Edits to a minibinder against an Anaerocolumna carbohydrate-binding domain

The surface the binder covers is mostly beta strand, with exposed aromatic and aliphatic side chains bordered by arginines. It belongs to a protein from Anaerocolumna annotated as containing a glycosyl hydrolase family 98 putative carbohydrate-binding module, and the target may be just one domain of that protein. All structures and changes in binding here are predicted, and none is measured.

Target: MERTQLLFRTAPGSQALSGGTTTTLTSDFPNGIAVFHYPIIRILFGNRTSSGSSVTFNLIMLQGPELIGRLDSVTLSPGESFTRTYEVPGLALIIDASNNGTSDSYVDAFLYGFGPNKDWNC

Starting binder, 70 residues: MSKFTEEEIRELAPAFLVDADDPRFTSLDDALAQGFKTGRVTFNGKSYTLDEFEELTDAAQELAEEEEAQ

Backbone model:
Amino acid sequence: MERTQLLFRTAPGSQALSGGTTTTLTSDFPNGIAVFHYPIIRILFGNRTSSGSSVTFNLIMLQGPELIGRLDSVTLSPGESFTRTYEVPGLALIIDASNNGTSDSYVDAFLYGFGPNKDWNC
Amino acid sequence: MSKFTEEEIRELAPAFLVDADDPRFTSLDDALAQGFKTGRVTFNGKSYTLDEFEELTDAAQELAEEEEAQ
Repeated sequence: MERTQLLFRTAPGSQALSGGTTTTLTSDFPNGIAVFHYPIIRILFGNRTSSGSSVTFNLIMLQGPELIGRLDSVTLSPGESFTRTYEVPGLALIIDASNNGTSDSYVDAFLYGFGPNKDWNC
Repeated sequence: MSKFTEEEIRELAPAFLVDADDPRFTSLDDALAQGFKTGRVTFNGKSYTLDEFEELTDAAQELAEEEEAQ
């Protein structure tokens, strides 16, 4: 039996992104969000309909302080959302978001883990 | 604290106790997607702003974690 674990989400009330800026959404976790215990992770990125600009989300793999690759890059217009499941994540992940325009945008990001966080079979 | 009924919270809590492909979790994904698109979420016949619905999911997740710890 597997269980959903919320590993990260943006602060309540959305994350505001000024035009032309890039923000590390996971910045409170300087070593990224640890995912190595979860065989499956799932993201949900959203750009709220109230936003003025498209936003590019990057899902980046870390090993210690080293960025070892980009797992995905997704550009969303205001009102769009994206979800995807990944089966072979790295050790830790960070999420950044770039506002591609000049108007403020408002985004949410969720990172879920699924799998044997309570695995009694090993 | 009185913003949501106990029933509202208990109806959503199971979404946080299931697999990624369970309808209860995928219904949560769909609800959030509608909220991004329109600013509002309809879930189990009730309407919320996206902010309200996200707060409800926080409460529901907290309840699920409490029940699992028992």

At the start, binder Phe16, Phe25 and Leu32 cover the target's Tyr112 and Leu44, and binder Phe36 lies across Leu44, Gly46 and Arg48. Acidic binder residues pair with the target's Arg3, Arg9, Arg42 and Arg48. Each candidate is made from the best design so far, the parent, and compared with it.

It seems from the prediction that K37R+E68Q is inconsequential for binding. Binder Arg37 keeps the lysine's backbone hydrogen bond to target Thr49. Gln68, in the third helix, still rests against target Arg3 but gives up the salt bridge. The parent stays.

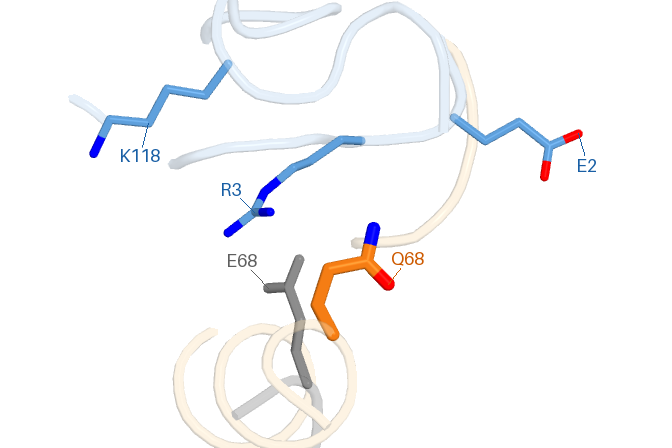
E68Q near target Glu2, Arg3 and Lys118, with the old side chain gray, the new one orange and the target's residues blue. The close-ups each come from a single predicted structure, whose polar contacts are dashed; only those that persist from model to model count as bonds in the text.

E68D against the parent is a tie in predicted binding. The shorter acid preserves both the packing and the salt bridge with target Arg3, so reach seems to matter little here. The edit is not kept.

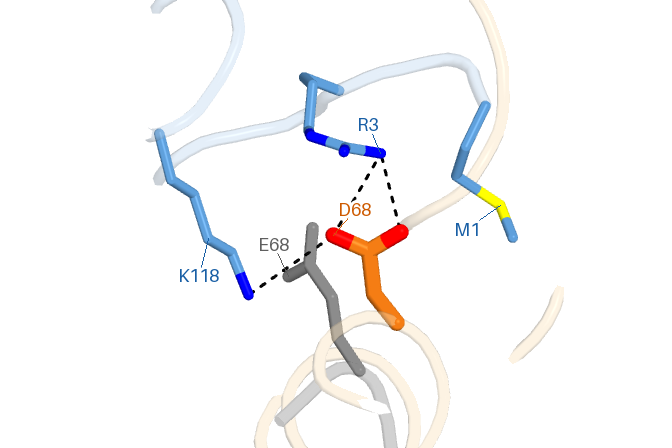
E68D with target Met1, Arg3 and Lys118.

For the binder in complex with the target, D19S+E54R is computed to be affinity-neutral. Binder Ser19 removes a negative charge beside target Glu2. Glu54 paired with target Arg9 and Arg48 but sat near Asp108, and Arg54 reverses that arrangement, pairing with Asp108 while facing the arginines. It also hydrogen bonds to the backbone of target Thr10, Ala11 and Gly13. Gains and losses may cancel, and the parent stands.

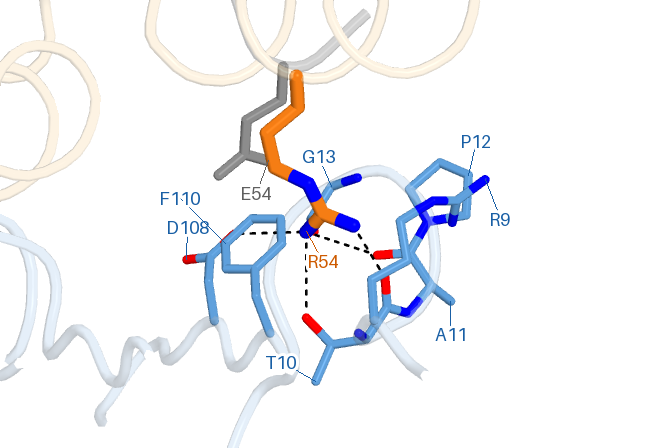
E54R among target Arg9, Thr10, Ala11, Pro12, Gly13, Asp108 and Phe110.

In the D19P+D29M candidate, the predicted bond with the target is stronger than in the parent. Binder Pro19 takes the loop's charge away from target Glu2 and only grazes that end of the chain. In the second helix, Met29 trades a salt bridge with target Arg42 for packing on Leu44 and Tyr112. Covering these nonpolar side chains plausibly helps, though neither edit is tested alone. This becomes the parent.

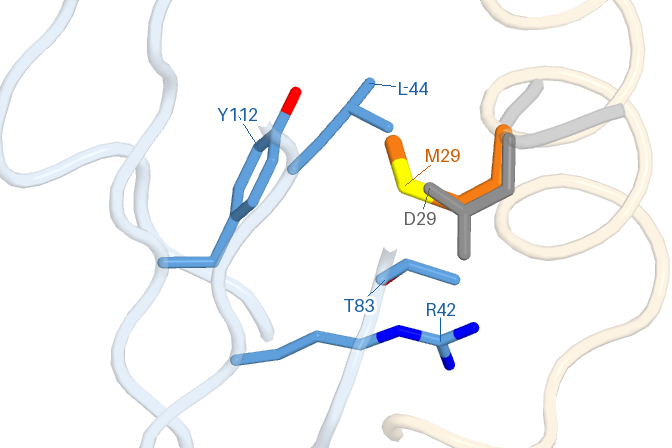
D29M with target Arg42, Leu44, Thr83 and Tyr112.

E65D appears favorable to binding in the model. Binder Glu65 had no lasting contact, and Asp65 just brushes target Gln5, which explains little. Elsewhere, binder Phe16 gains packing on target Thr4 and Tyr112, and Asp58 on Arg9, so the binder may be settling differently. The edit is carried forward.

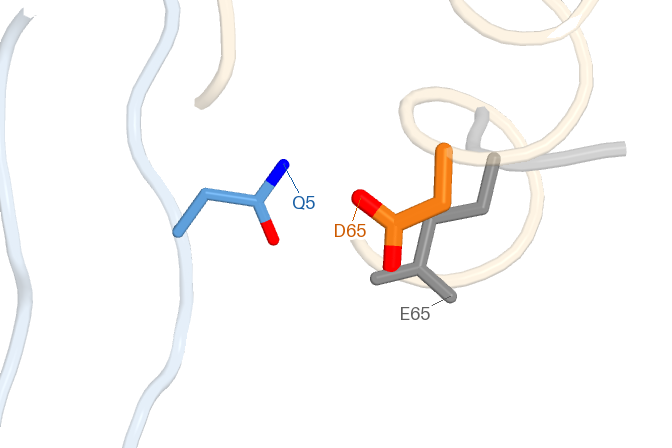
E65D beside target Gln5.

Between D58E and the parent, the predicted binding advantage goes to the parent. Either acid packs on target Arg9 and forms a salt bridge with it, so the contacts leave the loss unexplained. The longer side chain may fit less comfortably, and Asp58 is retained.

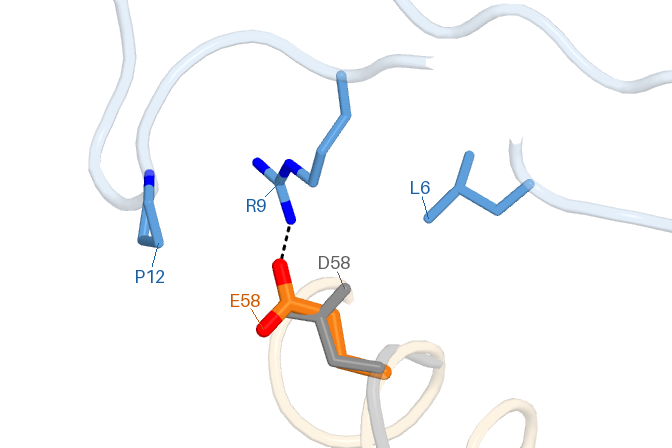
D58E with target Leu6, Arg9 and Pro12.

T26E+Q61S is predicted to reduce the binder's affinity. Binder Glu26 adds a salt bridge with target Arg42 where threonine had no steady contact. Ser61 loses the glutamine's hydrogen bond to the backbone of target Thr4 and most of its contact with Leu6, and binder Lys37 lets go of Thr49. The cost cannot be assigned to either edit, and both are dropped.

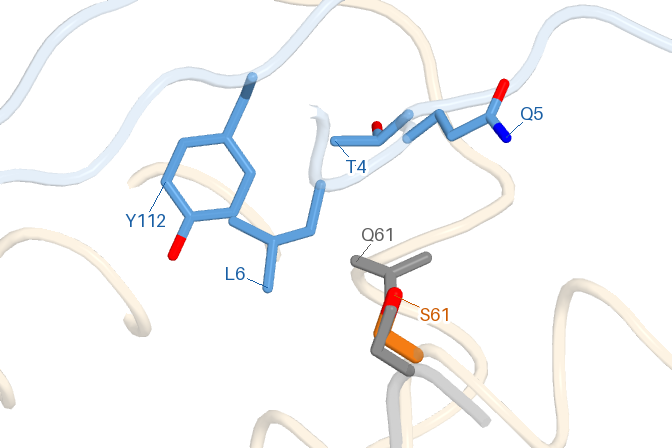
Q61S with target Thr4, Gln5, Leu6 and Tyr112.

With L17M+T26E+T57V, the modelled bond with the target is weaker than in the parent. Binder Met17, like the leucine before it, skims the target's N-terminus, and Val57 makes only faint contact with target Tyr112. Glu26 again pairs with target Arg42. It is common to both of these losing candidates, which makes it suspect without isolating it. The parent is unchanged.

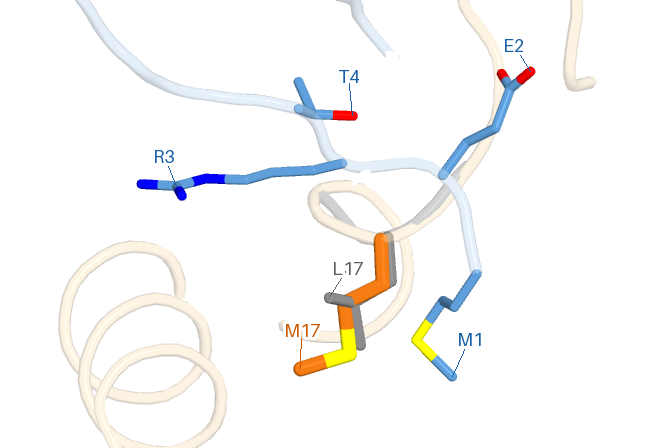
L17M along target Met1, Glu2, Arg3 and Thr4.

E11D+A20I+Q61S, placed in the parent, is computed to favor binding. Binder position 11 stays off the interface, and Ser61 gives up the same contacts as before. In the loop, Ala20 packed only on target Phe114, whereas Ile20 spreads over Thr4, Ile41, Arg42, Tyr112 and Gly113, keeping a backbone hydrogen bond to Arg42 and adding one to Thr4. Better filling of this site is the likeliest source of the gain. All three edits enter the parent.

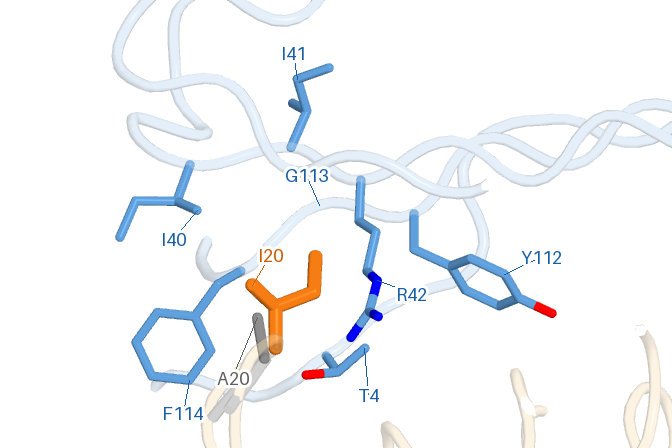
A20I among target Thr4, Ile40, Ile41, Arg42, Tyr112, Gly113 and Phe114.

Set against P19D+E68A, the parent has the advantage in predicted binding. Binder Asp19 loses the proline's packing on target Phe114 and returns a negative charge to Glu2's side, while neighboring Ile20 slips off Ile41 and Tyr112. Ala68 still touches target Arg3 but loses the packing and hydrogen bond with Met1. Charge repulsion is a reasonable, unproven explanation. Neither edit is kept.

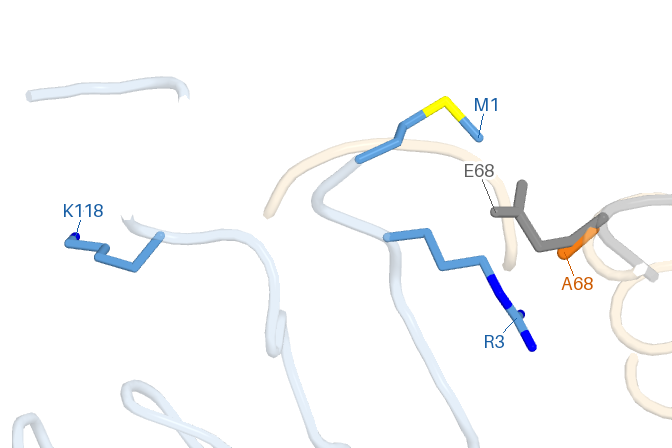
E68A with target Met1, Arg3 and Lys118.

F36Y+D58E+A64E is expected to reduce affinity sharply. The candidate yields no reliable bound structure, so its contacts cannot be read. In the parent, binder Phe36 fits against target Leu44, Gly46, Arg48, Ser81 and Asp108, where an added hydroxyl might not be accommodated. But Glu58 was already unfavorable alone, and Glu64 replaces an alanine near target Arg3, so the cause is open. The parent stays.

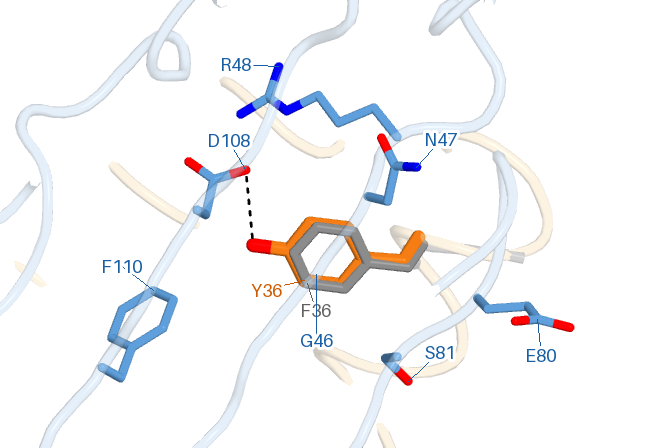
F36Y with target Gly46, Asn47, Arg48, Glu80, Ser81, Asp108 and Phe110.

In the F25L candidate, the predicted bond with the target is far weaker than in the parent. Binder Phe25 spans target Thr4, Arg42 and Tyr112, while leucine reaches only Thr4. Binder Phe36 also loses its packing on target Leu44. The broad, flat ring seems necessary to cover this patch, and it is retained.

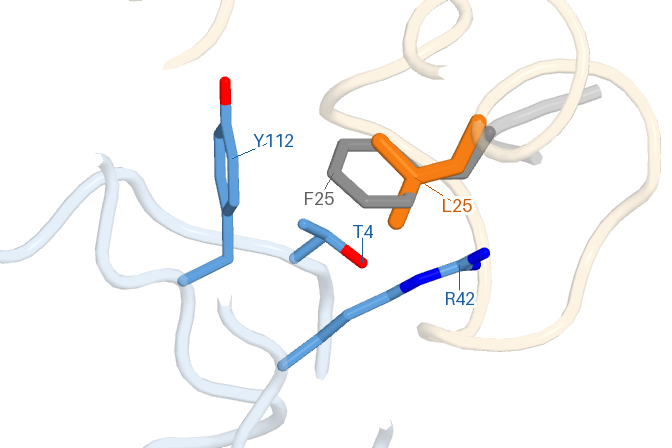
F25L with target Thr4, Arg42 and Tyr112.

K37Y seems highly unfavorable to binding in the model. Binder Lys37 makes a backbone-to-backbone hydrogen bond with target Gly79, and with tyrosine the complex cannot be placed with confidence. Since arginine was tolerated earlier, the position may prefer a flexible, positive side chain to a bulky ring, although a backbone contact does not explain why. The edit is dropped.

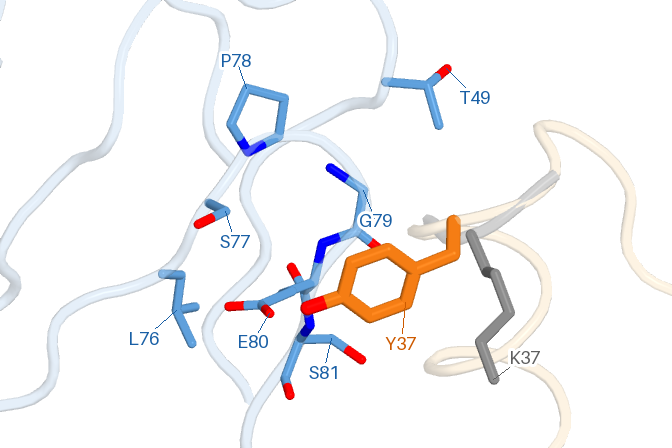
K37Y laid onto the parent's pose, with target Thr49, Leu76, Ser77, Pro78, Gly79, Glu80 and Ser81.

V18G+D58V against the parent gives the candidate the advantage in predicted binding. Binder Gly18 adds a backbone-to-backbone hydrogen bond with target Thr4, perhaps because glycine frees the loop. Val58 exchanges the salt bridge with target Arg9 for packing on Leu6, and binder Phe36 and Lys37 regain hydrogen bonds to Thr49. The two edits share the credit and are carried forward.

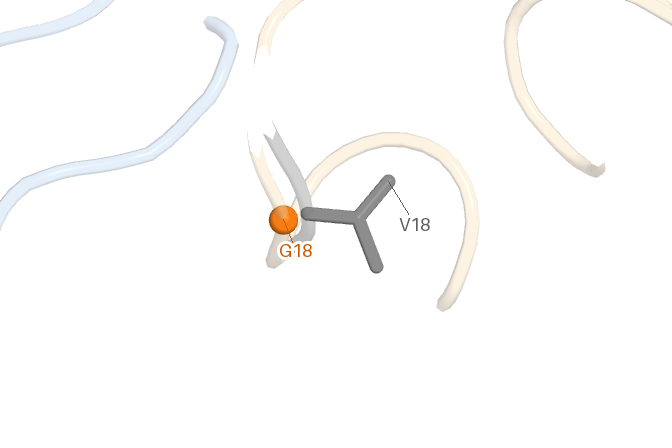
V18G, with no target residue close enough to be drawn.

I20F+E68Q is predicted to leave affinity about the same. Binder Phe20 extends the packing to target Ile41, Thr85 and Gly113 but loses the backbone hydrogen bonds to Thr4 and Arg42, possibly an even trade. Gln68 keeps the hydrogen bond to target Met1 and the packing on Arg3. The parent stands.

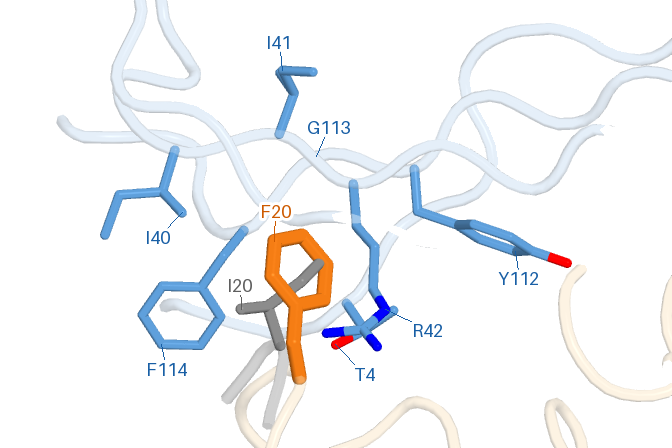
I20F among target Thr4, Ile40, Ile41, Arg42, Tyr112, Gly113 and Phe114.

With L28M+L32M+E67L+E68A, the computed bond with the target is stronger than in the parent. Binder Met32 keeps the leucine's contact with target Leu44 and also reaches Phe110, while Met28 grazes Tyr112. Leu67 has no steady contact, and Ala68 leaves target Met1 but stays on Arg3. Wider nonpolar coverage may explain the gain, though no edit is isolated. All four are kept.

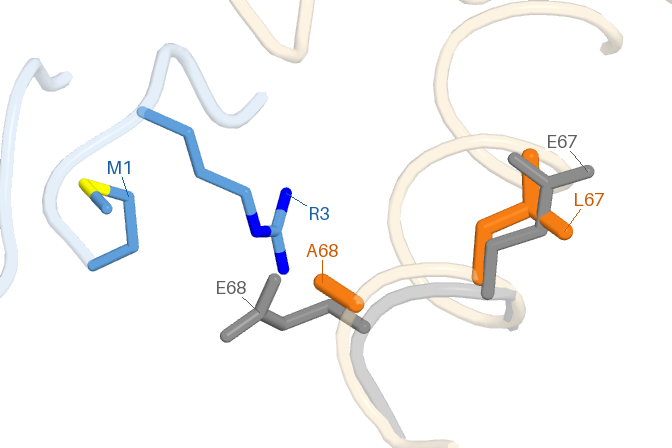
E68A and E67L with target Met1 and Arg3.

This candidate is the best overall, with a confidently modelled interface and far better predicted binding than the start. It carries E11D+V18G+D19P+A20I+L28M+D29M+L32M+D58V+Q61S+E65D+E67L+E68A.

Final binder: MSKFTEEEIRDLAPAFLGPIDDPRFTSMMDAMAQGFKTGRVTFNGKSYTLDEFEELTVAASELADELAAQ

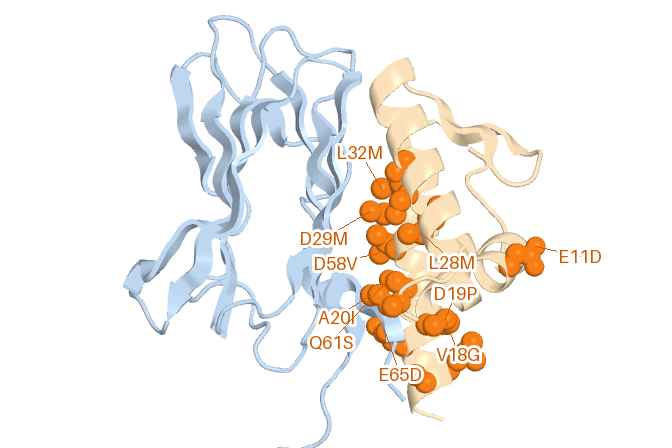
The final complex, with the target pale blue, the binder pale orange and side chains that differ from the start as orange spheres.

The predictions favor a binder that covers the target's sheet with nonpolar side chains. Phenylalanine at binder position 25, over target Thr4, Arg42 and Tyr112, has the clearest support, and Phe16 and Phe36 supply further aromatic packing and backbone hydrogen bonds. In the company of other edits, the favored choices are isoleucine at 20, methionines at 29 and 32 over target Leu44, Tyr112 and Phe110, valine at 58 against Leu6 and Arg9, and glycine and proline at 18 and 19.

Around that core, binder Asp51 and Glu54 pair with target Arg48, Glu55 with Arg9, and Asp65 with Arg3. Lysine or arginine suits position 37, and position 68 does not seem to need a charge. The predictions argue against leucine at 25, tyrosine at 37 and glutamate at 58, and less certainly against an acid at 19 or 26 and tyrosine at 36. On this arginine-rich surface, an added salt bridge is no guarantee of better predicted binding.